A nanobody against Enterocin A Immunity

The nanobody covers a mostly helical surface of Enterocin A Immunity from Streptococcus. Tryptophan, tyrosine and phenylalanine rings make up much of this patch, along with two valines and a few polar and basic side chains.

Target sequence: MLFTKNRKKRDEYYQQIDRIYNNDSIIISSKLREELLTSAKGLQKGDQISYLAFKLYPFVCDEVLKNKSDELISFKKYLEKTRWKYYWGSVVRA

Starting nanobody (VHH): EVQLVESGGGLVQPGRSLTLSCAASGFTSGTIVDGWYRQAPGKQRELVAAIGDDKTLYADSVKGRFTISRDNAKNSIYLQMNSLRPEDTALYYCARFIFSPYRSNKVYWGQGTQVTVSS

Backbone model:
Amino acid sequence: MLFTKNRKKRDEYYQQIDRIYNNDSIIISSKLREELLTSAKGLQKGDQISYLAFKLYPFVCDEVLKNKSDELISFKKYLEKTRWKYYWGSVVRA
Amino acid sequence: EVQLVESGGGLVQPGRSLTLSCAASGFTSGTIVDGWYRQAPGKQRELVAAIGDDKTLYADSVKGRFTISRDNAKNSIYLQMNSLRPEDTALYYCARFIFSPYRSNKVYWGQGTQVTVSS
């Protein structure tokens, strides 16, 4: 049985958070650690990933300014793309 | 506070072209999406085109004829309108959306510029 598109995207979102949270080779602030856990809990509750990405994105942006690791920059780009559906919906319906 | 001023509207014959400009002023920070909307008498306002850092969107009715662009250095947004039709007759508005989780999301609107396509 093949996974649905939505389930595949939700699994990817979790993997992206896990990759940052559990990566011993990067140092992240306690604030970002808290926000990563909050986002993962929202995912478990069924919140839309575009909304979760929208909320998490600014904390990752702040972290990248402090620490320009390739891993954090890649995660920032992932969140930027993932959050687009949330704000473009507002633009279309205006 | 953001201010938007549209220009470039006018009366043109079908098949001709117009370029609309939107001059933005004021301080902005956050994720910015700019758009052109239009409203004809008795109709609801509709999105014509929108532009963000990595994406553009067009209404189906204008695809292939209209092109949105922006010049961040000049803080200006443009709409190139080619092959104009009478159905494009409307008041055209520029809008700027500012998305920030730190602050309330904001939208700013210009006053509009009239485009009339008639023989």

Both chains are numbered sequentially, with no antibody scheme. At the start, the binder's CDR1 and CDR2 lie against target R83, W84, Y87 and W88, its CDR3 reaches target F54 and P58, and its framework meets target V91, V92 and A94. All structures and outcomes here are a model's predictions, not laboratory measurements. Each mutant is made from the best design so far, called the parent, and compared with it. Changes are always in the binder.

Mutant 1. G52L+K55R is predicted to bind about as well as the parent, which is kept. In CDR2, leucine rests on target Y87 and W88, where glycine only grazed W88, and residue 55 moves from target W88 to W84. The binder's P101 backbone gains a hydrogen bond to target K55, while its F99 loses target V91. Gains and losses may cancel.

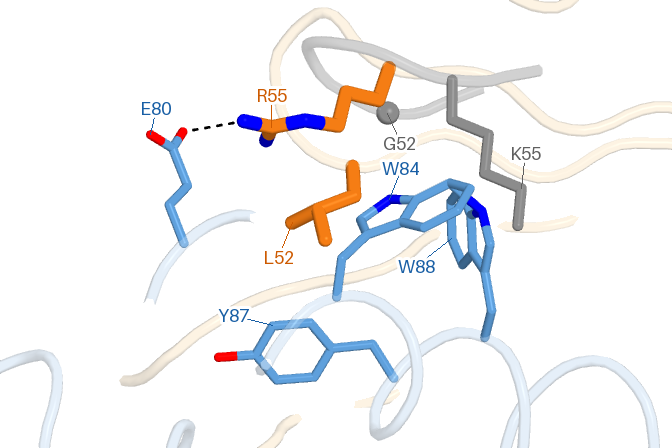
G52L+K55R near target W84, Y87 and W88, with old side chains gray, new ones orange and target residues blue. Each close-up shows one of several predicted models, with close polar atoms joined by dashes; the text follows the consensus of the predictions, so the two can differ.

Mutant 2. G52D+Y102W comes out about level and is set aside. Aspartate in CDR2 hydrogen-bonds to target Y87 and lies against W88. In CDR3, tryptophan meets target P58, where tyrosine only brushed F59. Binder K55 loses target W88, perhaps offsetting these additions.

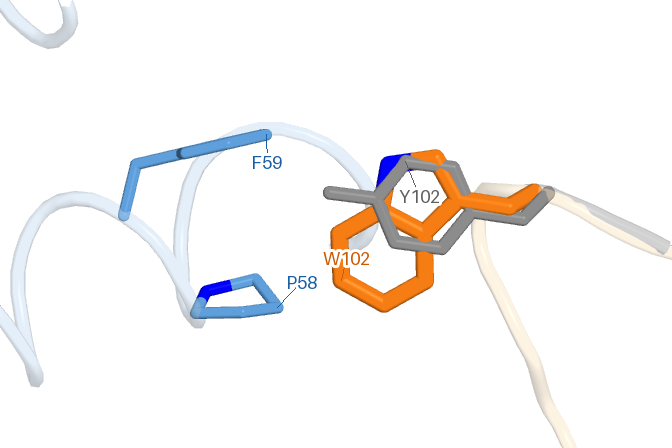
Y102W beside target P58 and F59, with the parent laid onto the mutant's pose.

Mutant 3. P101V+Y102F makes no clear difference by the score, so the parent stays. In CDR3, valine keeps proline's contact with target F54 and trades target P58 for K55. Phenylalanine gives up a faint touch on target F59. Neither the proline ring nor the tyrosine hydroxyl seems essential here.

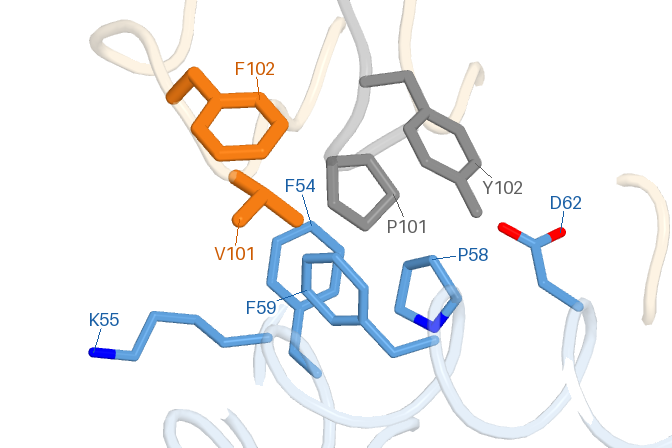
P101V+Y102F with target F54, K55, P58 and F59.

Mutant 4. T31I is about as likely to bind as the parent, by the model, and is not kept. This CDR1 threonine hydrogen-bonds to target R83 and leans on Y87. Isoleucine cannot form the bond but packs against both residues, which may compensate. Binder F99 loses target V91.

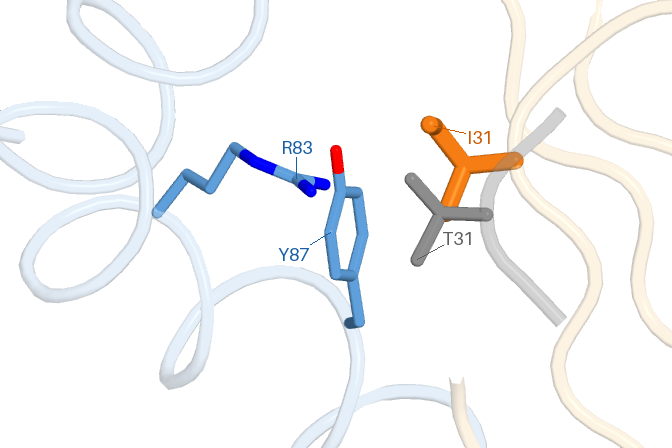
T31I beside target R83 and Y87.

Mutant 5. I51V+K55W is predicted to bind far worse and is dropped. In the parent's CDR2, I51 scarcely reaches target W88, while K55 lies against that ring. The mutant cannot be placed reliably on the target, so no contacts show which change is responsible.

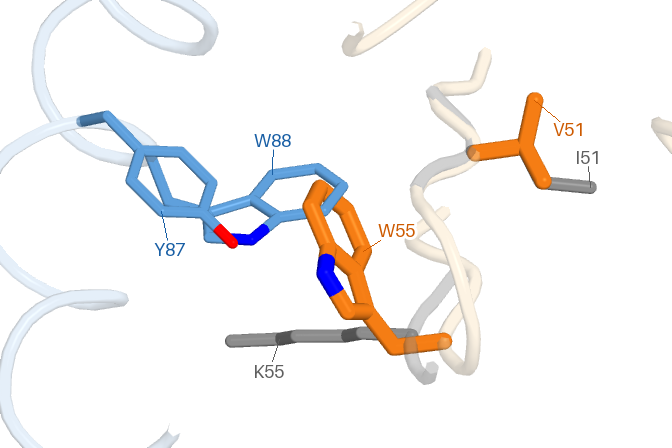
I51V+K55W laid onto the parent's pose, near target Y87 and W88.

Mutant 6. T28A+T31I roughly ties with the parent, which remains. In CDR1, residue 28 has no lasting target contact in either form. Isoleucine 31 now meets target F54, in place of threonine's R83 and Y87, again suggesting that the hydrogen bond is dispensable.

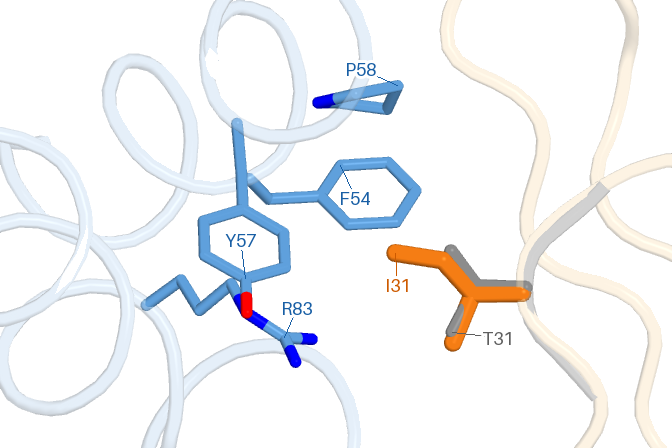
T31I with target F54, P58 and R83, the parent laid onto the mutant's pose.

Mutant 7. D54M+S100N is a better predicted binder and becomes the parent. In CDR2, residue 54 shifts from target W84 to E80, and in CDR3, asparagine grazes target F54, where serine had no steady partner. Binder T31 adds packing against target R83, and binder Y102 meets target K55 and hydrogen-bonds to its backbone. Removing a negative charge near target E80 may help, but neither change is tested alone.

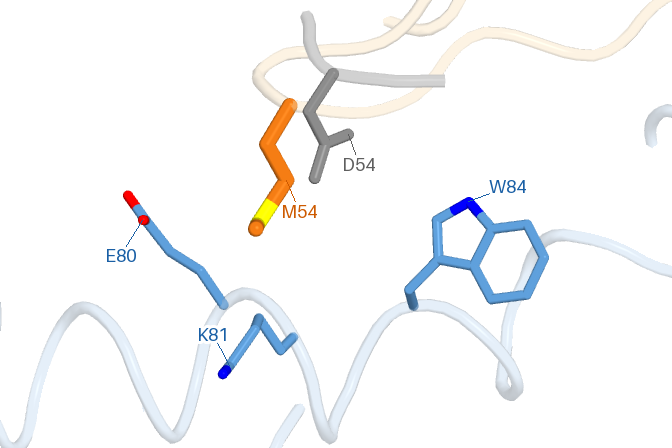
D54M near target E80, K81 and W84.

Mutant 8. D53G comes out ahead in the prediction and is carried forward. The CDR2 aspartate had no stable contact, and glycine only skims target W84. Around it, binder T31 and V33 gain target W84, and binder L47 gains target V91. Binder T31, V33 and M54 lose packing with target R83, Y87 and E80, respectively. Glycine's flexibility, or the loss of charge, may let the loops settle more favorably.

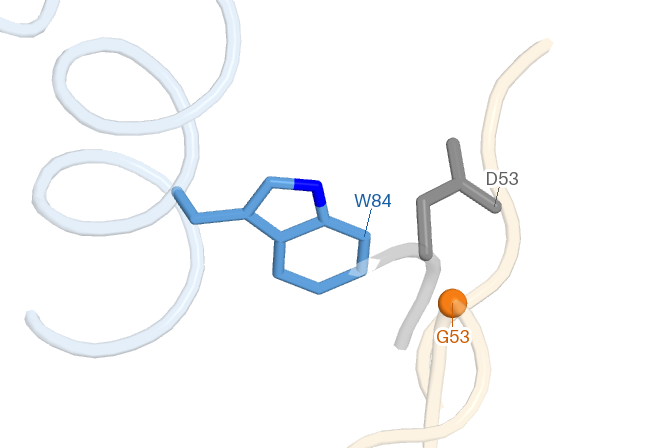
D53G beside target W84.

Mutant 9. A50R is far less likely to bind, by the model, and is discarded. The small CDR2 alanine sits against target W88, and with arginine no dependable complex emerges. A long, charged side chain probably cannot fit against that ring.

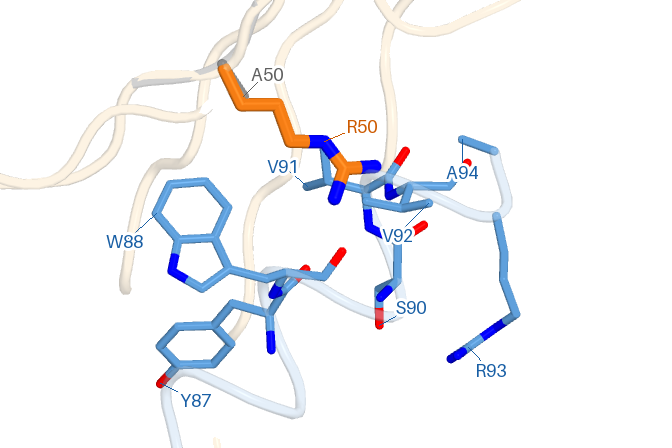
A50R laid onto the parent's pose, near target W88, V91 and V92.

Mutant 10. A50Y+F99I is far inferior by the score, leaving the parent in place. Binder A50 touches target W88, while F99 in CDR3 spans target F54, Y86, Y87 and S90. The mutant's placement is uncertain. Tyrosine may crowd the first site, isoleucine may underfill the second, or both.

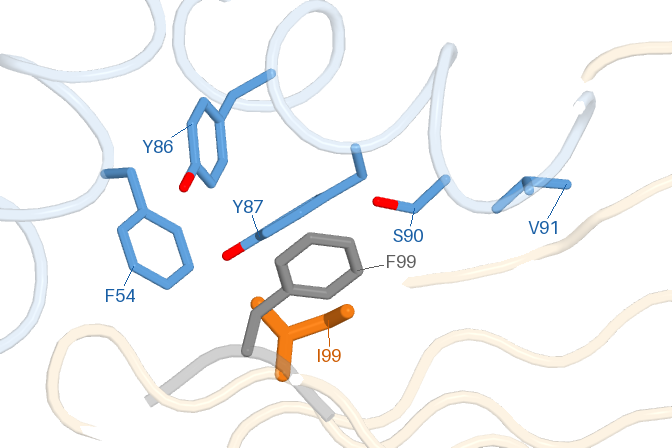
F99I among target F54, Y86, Y87 and S90.

Mutant 11. S29D+N105D is predicted to bind better, and both changes pass to the new parent. Residue 29 in CDR1 has no steady contact before or after, and residue 105 in CDR3 hydrogen-bonds to target Y86 in both forms. The contacts therefore do not explain the gain, although a carboxylate may accept that bond more strongly than an amide.

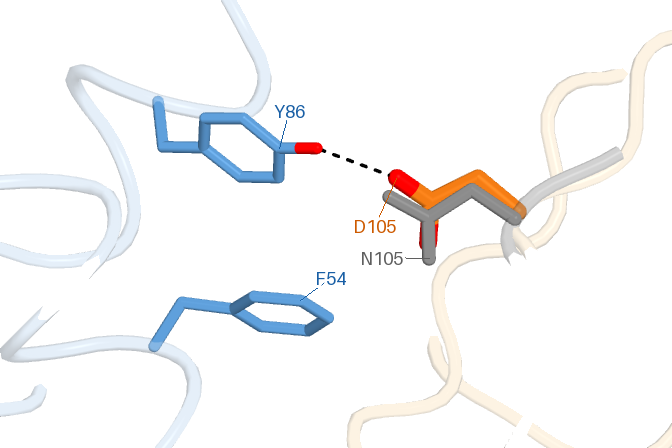
N105D with target F54 and Y86.

Mutant 12. F99R+N100M falls far behind in the prediction and is not kept. In the parent, F99 lies among three target rings and N100 grazes target F54. The mutant has no trustworthy pose. Putting a charge into that aromatic cluster is a plausible cause, though methionine may contribute.

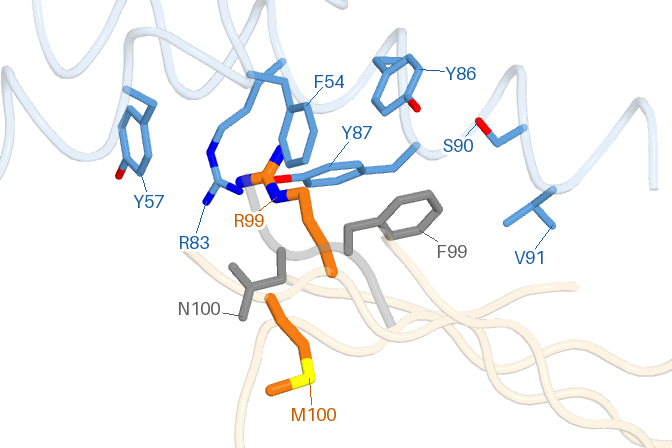
F99R+N100M laid onto the parent's pose, near target F54, Y86, Y87 and S90.

Mutant 13. I51Y+K55W is a much poorer predicted binder, so the parent stands. Residue 51 loses its faint touch on target W88, while tryptophan extends lysine's contact with W88 to target W84 and Y87. Binder V33 gains target Y87 and binder M54 gains target W84, but T31 and V33 both lose that tryptophan, and V33 also loses target W88. The new ring may displace CDR1. K55W also appears in mutant 5, but both times alongside a change at 51.

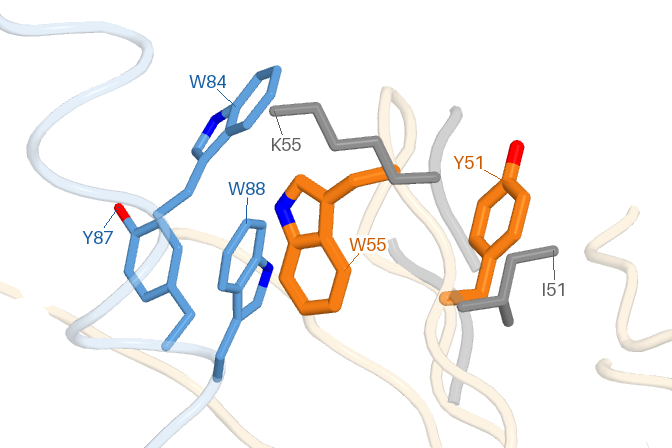
I51Y+K55W with target W84, Y87 and W88.

Mutant 14. N100M is predicted to bind worse and is dropped. Methionine, like asparagine, hardly reaches target F54, but neighboring binder P101 loses its packing against target K55. Residue 100 may matter through the shape of CDR3. The loss is smaller than in mutant 12, suggesting that F99R adds harm there.

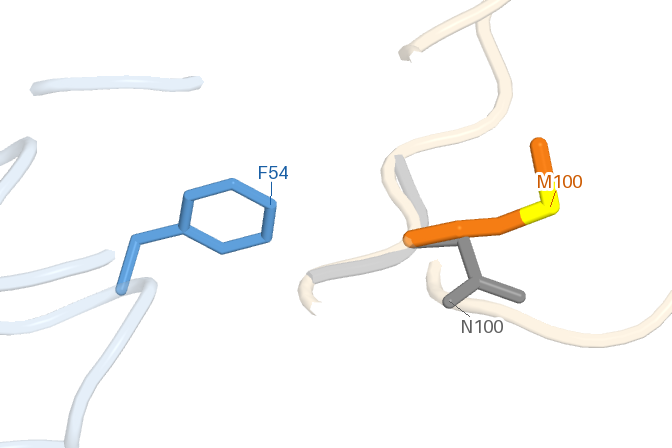
N100M beside target F54.

Mutant 15. A50T is about equal by the score and is not adopted. Threonine keeps alanine's contact with target W88 and also reaches V91. Given the results with arginine and tyrosine, the site seems to have room for only a modest increase in size.

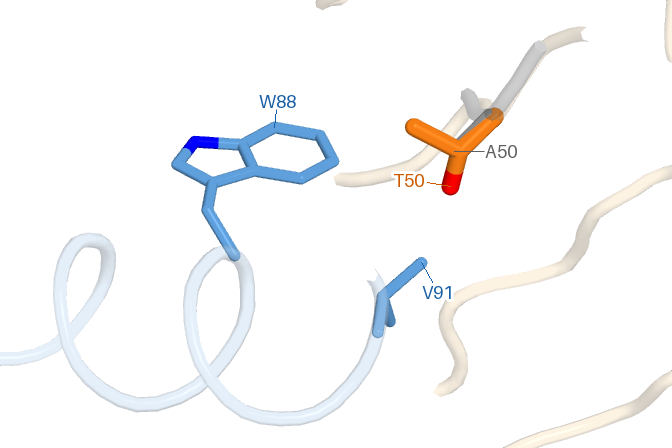
A50T with target W88 and V91.

Mutant 16. T31I+V33W comes out far behind, and the parent is retained. In CDR1, tryptophan adds target Y87 to valine's contacts with W84, W88 and V91. However, residue 31 loses target W84, keeping only Y87, and binder A50 loses target W88, while binder K55 gains target W84. Since T31I is neutral in an earlier parent, the bulky tryptophan is the likelier cause, perhaps wedging its neighbors away.

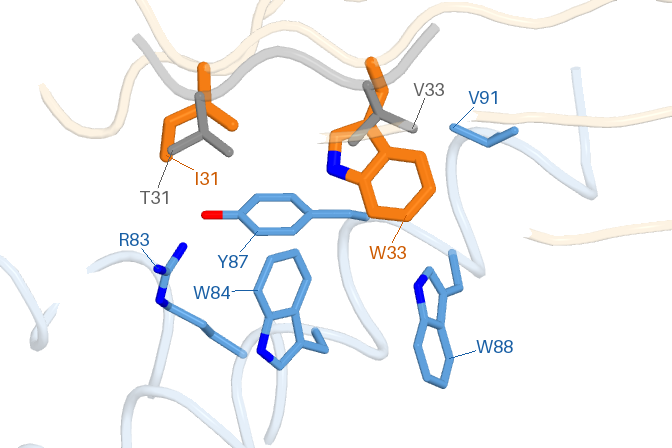
T31I+V33W among target W84, Y87, W88 and V91.

Mutant 17. G52V+F97W is much less likely to bind, by the model, and is discarded. Valine presses on target W88, where glycine skimmed W84 and W88. In CDR3, tryptophan adds target S90 to phenylalanine's V91 and A94. Binder K55 gains target W84 and binder F99 gains target V91, but binder V33 trades target W84 and W88 for Y87. Added bulk may shift the fit. An earlier parent tolerates leucine and aspartate at 52, which points toward F97W without isolating it.

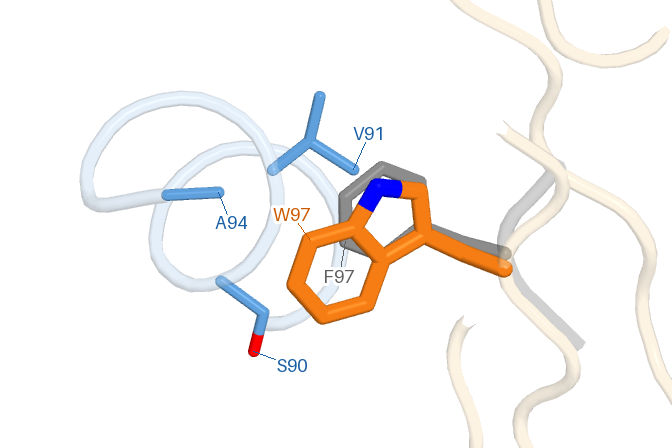
F97W beside target S90, V91 and A94.

The best design is mutant 11, which carries S29D+D53G+D54M+S100N+N105D. It is predicted to bind far better than the start, and its interface is modelled with confidence.

Final nanobody: EVQLVESGGGLVQPGRSLTLSCAASGFTDGTIVDGWYRQAPGKQRELVAAIGGMKTLYADSVKGRFTISRDNAKNSIYLQMNSLRPEDTALYYCARFIFNPYRSDKVYWGQGTQVTVSS

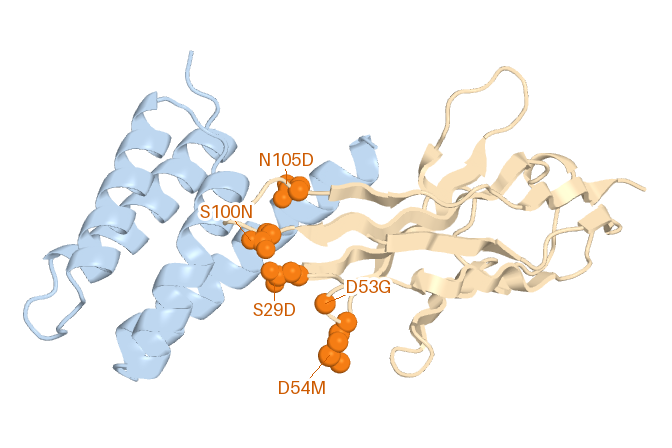
The final complex, with the target pale blue, the binder pale orange and side chains that differ from the start as orange spheres.

The predictions favor compact binder side chains around target W84, Y87 and W88. Binder T31, V33 and A50 supply them, while K55 and L57 also flank target W88. They favor binder F99 among target F54, Y86 and Y87, and binder F97 over target V91 and A94. Framework Y37, L47 and W109, never varied, cover this end of the target, with Y37 hydrogen-bonding to the backbone of target V91. Binder P101 and Y102 cover the region around target P58, and binder D105 offers a hydrogen-bond acceptor to target Y86.

Binder positions with little contact also count: the model prefers glycine to aspartate at 53 and asparagine to methionine at 100. It disfavors arginine at 50 and, on the evidence of paired changes, tyrosine at 50, replacement of F99, and tryptophan at 33, 55 or 97. On this aromatic surface, a larger side chain that touches more of the target often comes with lost contacts nearby and poorer predicted binding.